An alanine sits at the very tip of our target chain, with almost no side chain to grip but an exposed backbone. The target is a bacterial DUF465 domain-containing protein, and the binder is an antibody Fv.

Here is the target: MDQRERELMEKYAPQDEELRTLQGEHALYGKQLEKLESKPYRTPAEDMQVKQLKKQKLEAKTKLVAILERYAREA

And here is the starting design: VH: QVQLVQSGAEVKKPGSSVKVSCKASGGSFNSGGLSWVRQAPGQGLEWMGGIIIKIGFTNYAQKFQGRVTITADESTSTAYMELSSLRSEDTAVYYCARRAKDVFGYLFWGQGTLVTVSS VL: DIQMTQSPSSLSASVGDRVTITCRASQSIGSYLNWYQQKPGKAPKLLIYAASNLQSGVPSRFSGSGSGTDFTLTISSLQPEDFATYYCQQYDNKPFTFGQGTKVEIK

This is the structural model for those sequences.
């Protein structure tokens, strides 16, 4: 998360449950990825799970940034 | 279709307050922001502030710091702008405005409310 | 606050003329710039958003260009209904300031 995104999160997240939920989801997917990617090898099923988690993490980040950018230029 | 209908013209004395309403219809009231823009006679447009309705977050131009309060009532789909400690230079037409979801400019404007401040 | 300076403050032109109005920001605003048209006694009308995107229902003779600090609104062939005052507005950072306006008069 870049400096601008952190500033917008600090500004709007206290009053927005959706932002807090997305931040939590993004962090959770990140932790699950760290666990799988720290392994010396992964099964084909675990490799598929890594791809799914990367997609979910990106989706959460994309939604979060979209909300932040909307608030930055709304009102 | 989104419509914004404002309260009627007001005449005020210096030092008093005015509260202008802006009733929204035809769209989702809490899905975005609502802003207030004023225009003194013969002058340009001046952004005063706005509210992100879903979260109640307000921003005000520094010039109006401490004198303006913007609120929204979701149950009536109505936003309000209250300006206190009125001066003669606050004589202006006050507009409420909103952007559309996919448009990054104010597509929807109220008809304007003339506020005249005179002694 | 980001200052928005329009040029010229007023102009007179004939029907069919190409009209160019400029807007300069005191710091870079990327492409976060709107153009509005306002006729006497009426609320402003959005013409252009994001510097160059023509709002639905606005005639194609209107166009916008620029990024950073320098922006242009162009009317390729001025029509009688185009006499009005034109405003730019930045929405990169609050307060979302307007330019002082450009009055376009038909000769």

Every structure and binding change comes from computation, not from experiment. Antibody residues carry H: or L: for heavy or light chain and are numbered sequentially along each; target residues have no prefix. Our alanine is Ala75. With Arg73 and Glu74 it lies against both antibody chains, while CDR-H2 reaches over to Lys11, Tyr12 and Gln15.

We begin with arginine in place of H:Tyr106, which hydrogen-bonds to the Ala75 backbone, and valine in place of L:Tyr32, which rests against Arg73. Introduced into the starting design, these mutations produce a large loss in predicted binding. No reliable complex emerges, perhaps because both tyrosines help hold the target's tail.

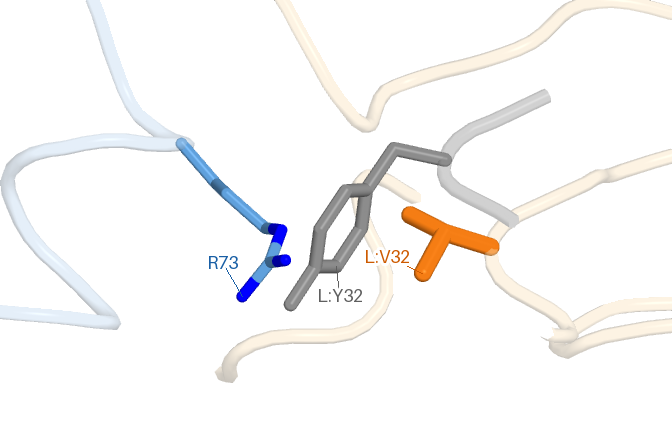
Valine in place of L:Tyr32 near Arg73, with the old side chain gray, the new one orange and the target's residues blue. These views use one predicted model apiece and draw its polar contacts as dashes; the text goes by what most predictions agree on, which may be fewer bonds.

Now take isoleucine in place of H:Gly50, which grazes Ala75, and tyrosine in place of L:Phe96, which lies against Arg73 and Ala75. So here's the deal with this mutant: it is predicted to bind far worse. The model cannot place it with confidence. Both mutations add bulk beside Ala75, where room may be scarce.

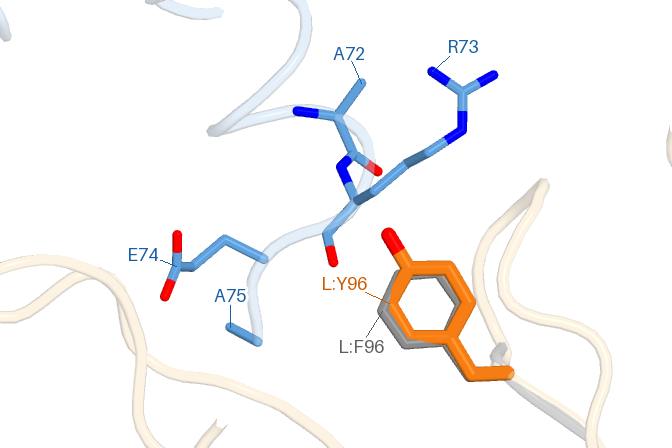
Tyrosine in place of L:Phe96, overlaid on the earlier pose, with Ala72 through Ala75.

Next come phenylalanine in place of H:Ile51, which brushes Ala75, and methionine in place of H:Ile52, which packs against Tyr12 and Tyr71. The pair likely disfavors complex formation. The phenylalanine adds no real contact, the methionine trades Tyr71 for Glu74, and H:Lys54 loses its salt bridge to Glu18. Despite new contacts elsewhere, CDR-H2 seems to fit less snugly.

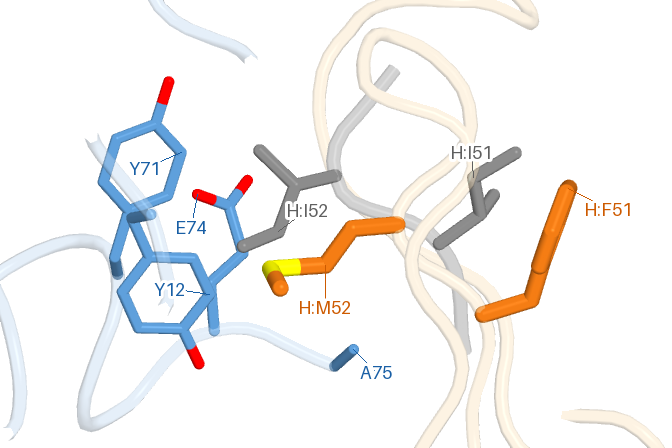
Methionine in place of H:Ile52 and phenylalanine in place of H:Ile51, with Tyr12, Tyr71, Glu74 and Ala75.

Consider leucine in place of H:Phe57, which leans on Lys11 and Tyr12, and isoleucine in place of L:Lys94, which hydrogen-bonds to the Tyr71 and Glu74 backbone. Together they produce a steep loss in predicted binding, with no trustworthy pose. Isoleucine's side chain cannot donate hydrogen bonds, which may be part of the cost.

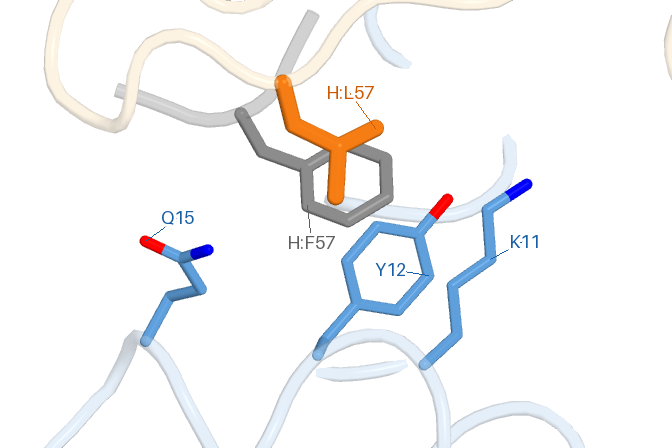
Leucine in place of H:Phe57, with Lys11, Tyr12 and Gln15.

What about valine in place of H:Gly50, beside Ala75, and tryptophan in place of H:Phe57, against Lys11 and Tyr12? This mutant is expected to bind far worse, and its placement is uncertain. Either larger side chain could crowd the target.

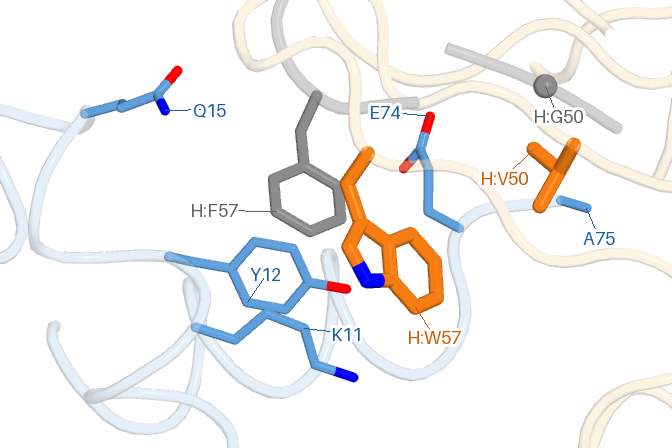
Tryptophan in place of H:Phe57 and valine in place of H:Gly50, with Lys11, Tyr12, Gln15, Glu74 and Ala75.

Now we have aspartate in place of H:Gly32, which just reaches Glu74, and tyrosine in place of H:Phe104, which has no lasting target contact. These mutations likely favor complex formation, and both stay in the best design so far. Yet the aspartate sits near the like charge of Glu74, and the tyrosine finds no steady partner. The contacts don't explain this gain.

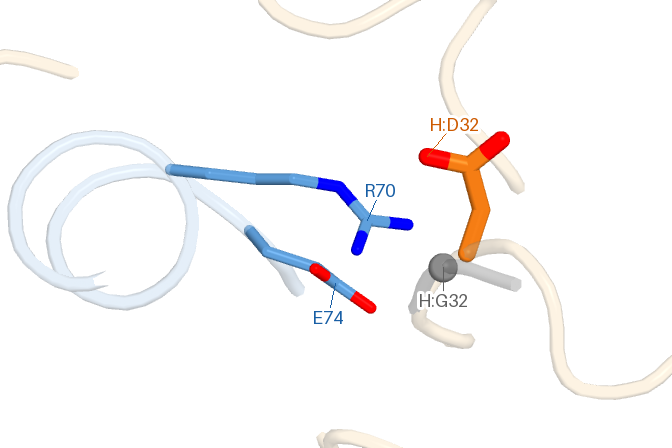
Aspartate in place of H:Gly32, with Arg70 and Glu74.

Next we put alanine in place of both H:Ser31 and H:Gly33, whose backbones hydrogen-bond to Arg70 and Glu74 respectively. Introduced into the best design so far, they produce a loss in predicted binding. H:Ala31 drops the Arg70 bond. H:Ala33 keeps its bond and presses on Glu74 and Ala75, but H:Ser35 and H:Tyr106 let go of the Ala75 backbone. The added methyl group may nudge the tail aside.

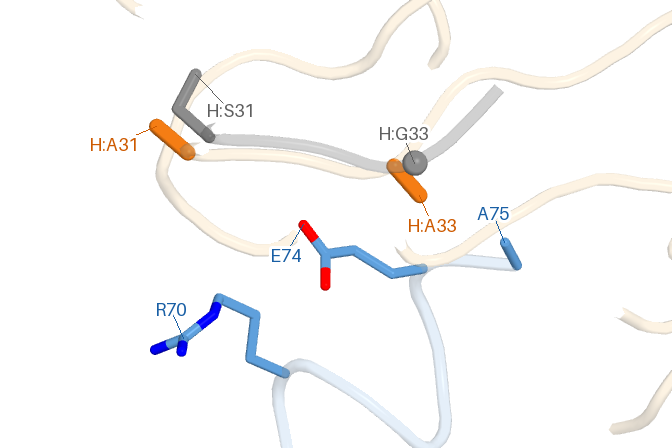
Alanine in place of H:Gly33 and H:Ser31, with Arg70, Glu74 and Ala75.

Take tyrosine in place of H:Ile55, which nestles among Gln15, Asp16 and Tyr71, and glutamate in place of H:Arg99, which lies against Glu74 and near Arg70. Here's the deal: predicted binding is much worse, and no convincing complex forms. The ring may be too large, or the new acid may repel Glu74.

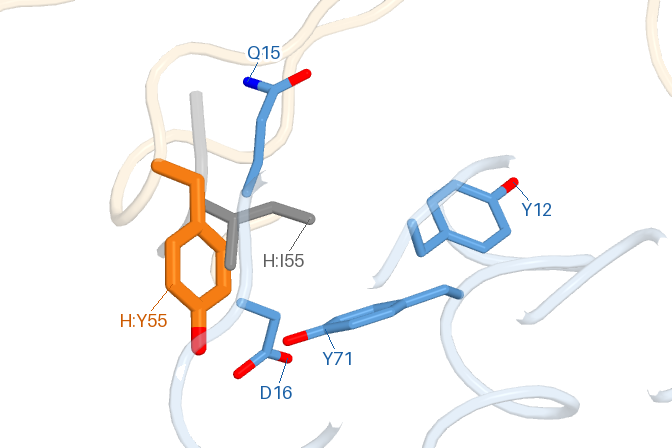
Tyrosine in place of H:Ile55, overlaid on the earlier pose, with Tyr12, Gln15, Asp16 and Tyr71.

Then there is valine in place of H:Ser35, which hydrogen-bonds to the Ala75 backbone, and glutamine in place of L:Phe96, which contacts Arg73 and Ala75. This combination likely disfavors complex formation. Valine touches Ala75 without bonding to it, glutamine only skims Arg73 and Glu74, and H:Tyr106 loses its Ala75 bond too. New bonds from L:Lys94 apparently cannot compensate.

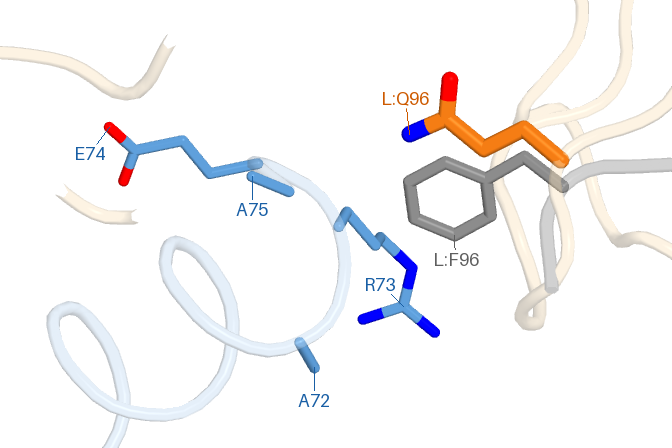
Glutamine in place of L:Phe96, with Ala72 through Ala75.

Now consider asparagine in place of H:Asp32, close to Glu74, and glutamine in place of H:Gly50, at the edge of Ala75. They produce a large loss in computed binding and leave the pose unresolved. Isoleucine, valine and glutamine at H:50 have all accompanied such a collapse, suggesting too little space, though none is tested alone.

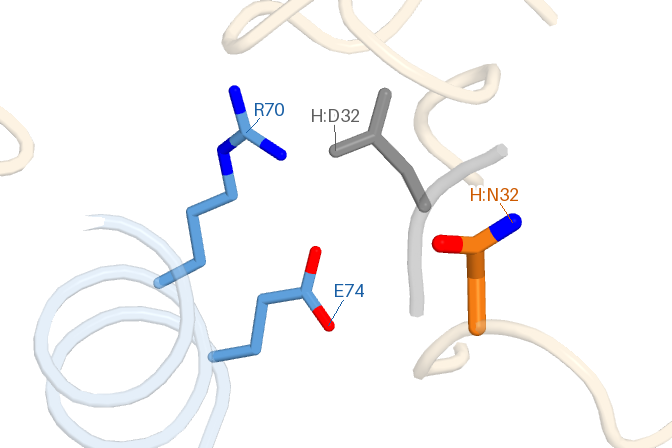
Asparagine in place of H:Asp32, with Arg70 and Glu74.

Next is asparagine in place of H:Phe57, which packs on Lys11 and Tyr12, with arginine in place of L:Phe96, which packs on Arg73 and Ala75. This mutant is predicted to bind better, and both mutations carry forward. The asparagine still touches Tyr12 and hydrogen-bonds to Gln15 and the Lys11 backbone. The arginine bonds to the backbone of Ala72, Arg73 and Glu74. Exposed carbonyls suit such donors, which plausibly outweighs losing the H:Lys54 salt bridge to Glu18, though we cannot divide the credit.

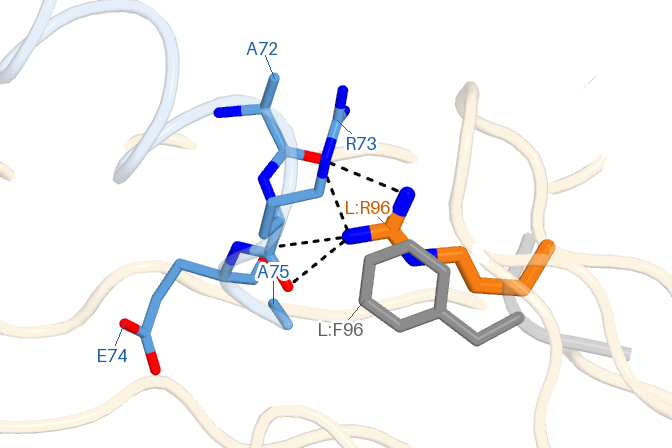
Arginine in place of L:Phe96, with Ala72 through Ala75.

From there, take asparagine in place of H:Gly56, which grazes Gln15, and glycine in place of H:Arg99, which forms a salt bridge with Glu74. The pair likely favors complex formation and joins the best design so far. H:Asn56 bonds to Gln15 through its own backbone, while H:Gly99 makes no steady contact. H:Ile55 now reaches Tyr12 and L:Tyr32 bonds to Glu69, although H:Gly33 releases Glu74. Removing the long arginine may let the target settle differently.

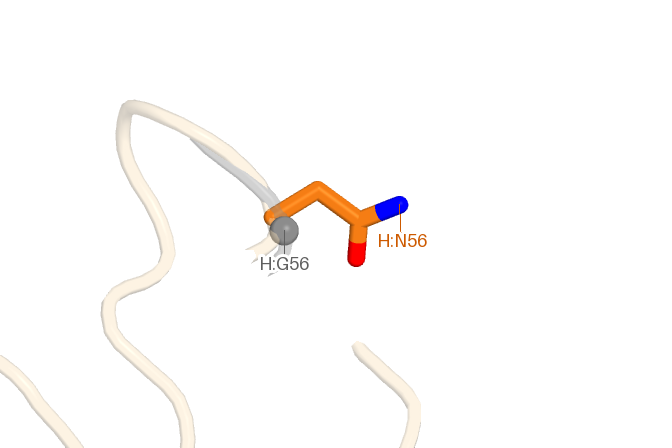
Asparagine in place of H:Gly56, with no target residue near enough to draw.

Now try tyrosine in place of L:Lys94, which bonds to Tyr12 and the Tyr71 and Glu74 backbone, and glutamate in place of L:Arg96, which bonds along the backbone from Ala72 to Ala75. These produce a severe loss in predicted binding, without a dependable pose. Positively charged donors are gone, and glutamate probably repels the acidic tail.

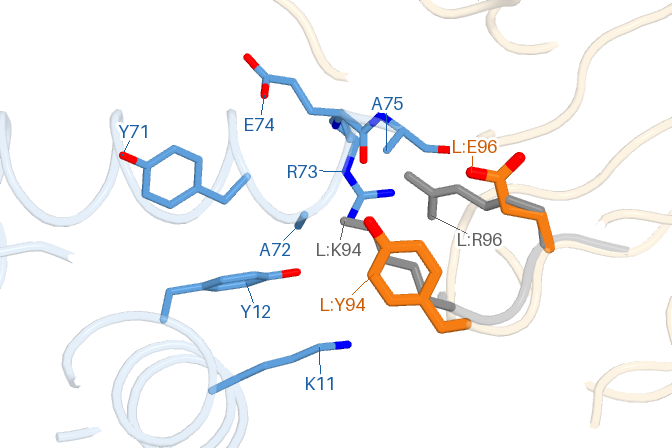
Tyrosine in place of L:Lys94 and glutamate in place of L:Arg96, overlaid on the earlier pose, with Lys11, Tyr12 and Tyr71 through Ala75.

What about leucine in place of H:Tyr106, which bonds to the Ala75 backbone, and phenylalanine in place of L:Arg96, which bonds along the tail? Here's the deal: the mutant is expected to bind worse. Leucine makes no lasting contact, and phenylalanine merely rests on Arg73 and Ala75. The missing backbone bonds are the likely cost.

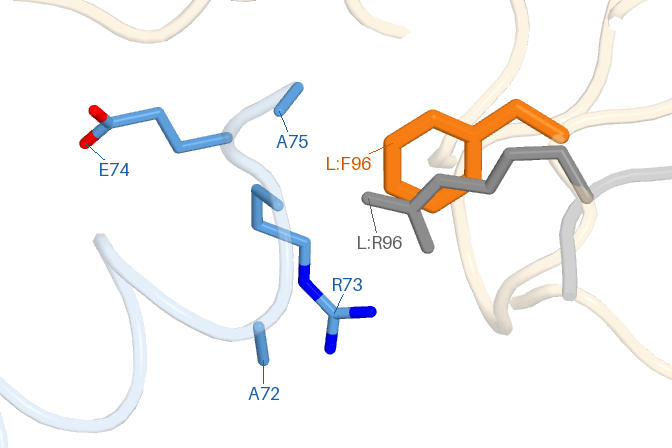
Phenylalanine in place of L:Arg96, with Ala72 through Ala75.

Now put phenylalanine in place of both of those backbone partners, H:Tyr106 and L:Arg96. This likely disfavors complex formation strongly. H:Phe106, lacking the hydroxyl, has no steady contact, and L:Phe96 only packs against the tail. L:Tyr91 and L:Asp92 also lose backbone bonds to Arg73, and L:Tyr32 switches from Glu69 to Arg73. Only H:106 differs from the previous mutant, so keeping a ring there evidently does not substitute for tyrosine.

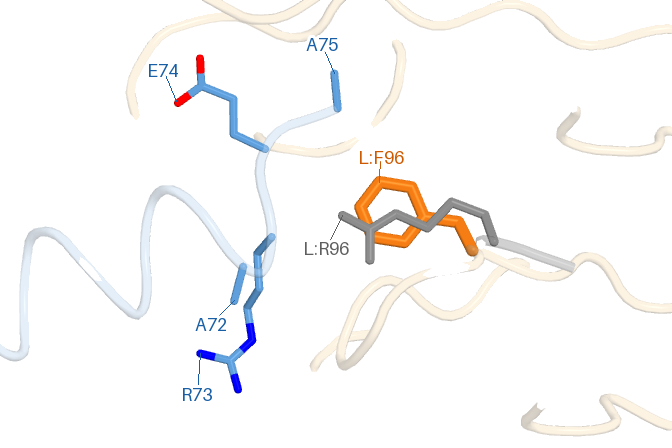
Phenylalanine in place of L:Arg96 in this mutant, with Ala72 through Ala75.

The best design overall therefore carries H:Asp32, H:Asn56, H:Asn57, H:Gly99, H:Tyr104 and L:Arg96. It is predicted to bind far better than the start, with a confidently modelled interface.

Here is its sequence: VH: QVQLVQSGAEVKKPGSSVKVSCKASGGSFNSDGLSWVRQAPGQGLEWMGGIIIKINNTNYAQKFQGRVTITADESTSTAYMELSSLRSEDTAVYYCARGAKDVYGYLFWGQGTLVTVSS VL: DIQMTQSPSSLSASVGDRVTITCRASQSIGSYLNWYQQKPGKAPKLLIYAASNLQSGVPSRFSGSGSGTDFTLTISSLQPEDFATYYCQQYDNKPRTFGQGTKVEIK

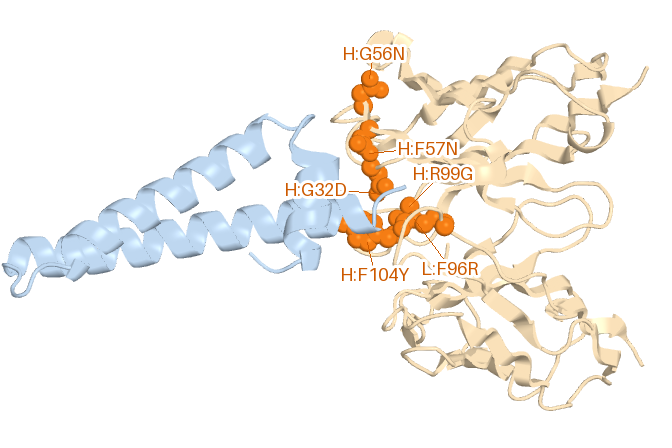
The final complex, with the target pale blue, the binder pale orange and side chains that differ from the start as orange spheres.

So what does this target want? Remembering that every mutation comes with a partner, the predictions favor hydrogen-bond donors around the backbone from Tyr71 to Ala75: lysine at L:94, arginine at L:96, and hydroxyls at H:35 and H:106. They favor tyrosines at L:32, L:91 and H:104 around Arg73. On the other side, they favor isoleucines at H:52 and H:55 against Tyr12 and Tyr71, and asparagines at H:56 and H:57 beside Gln15. The starting salt bridges to Glu18 and Glu74 appear dispensable.

They argue against bulk at H:33, H:50 and H:55, against acids at L:96 or H:99, and above all against replacing the donors that hold the tail with side chains that can only pack against it.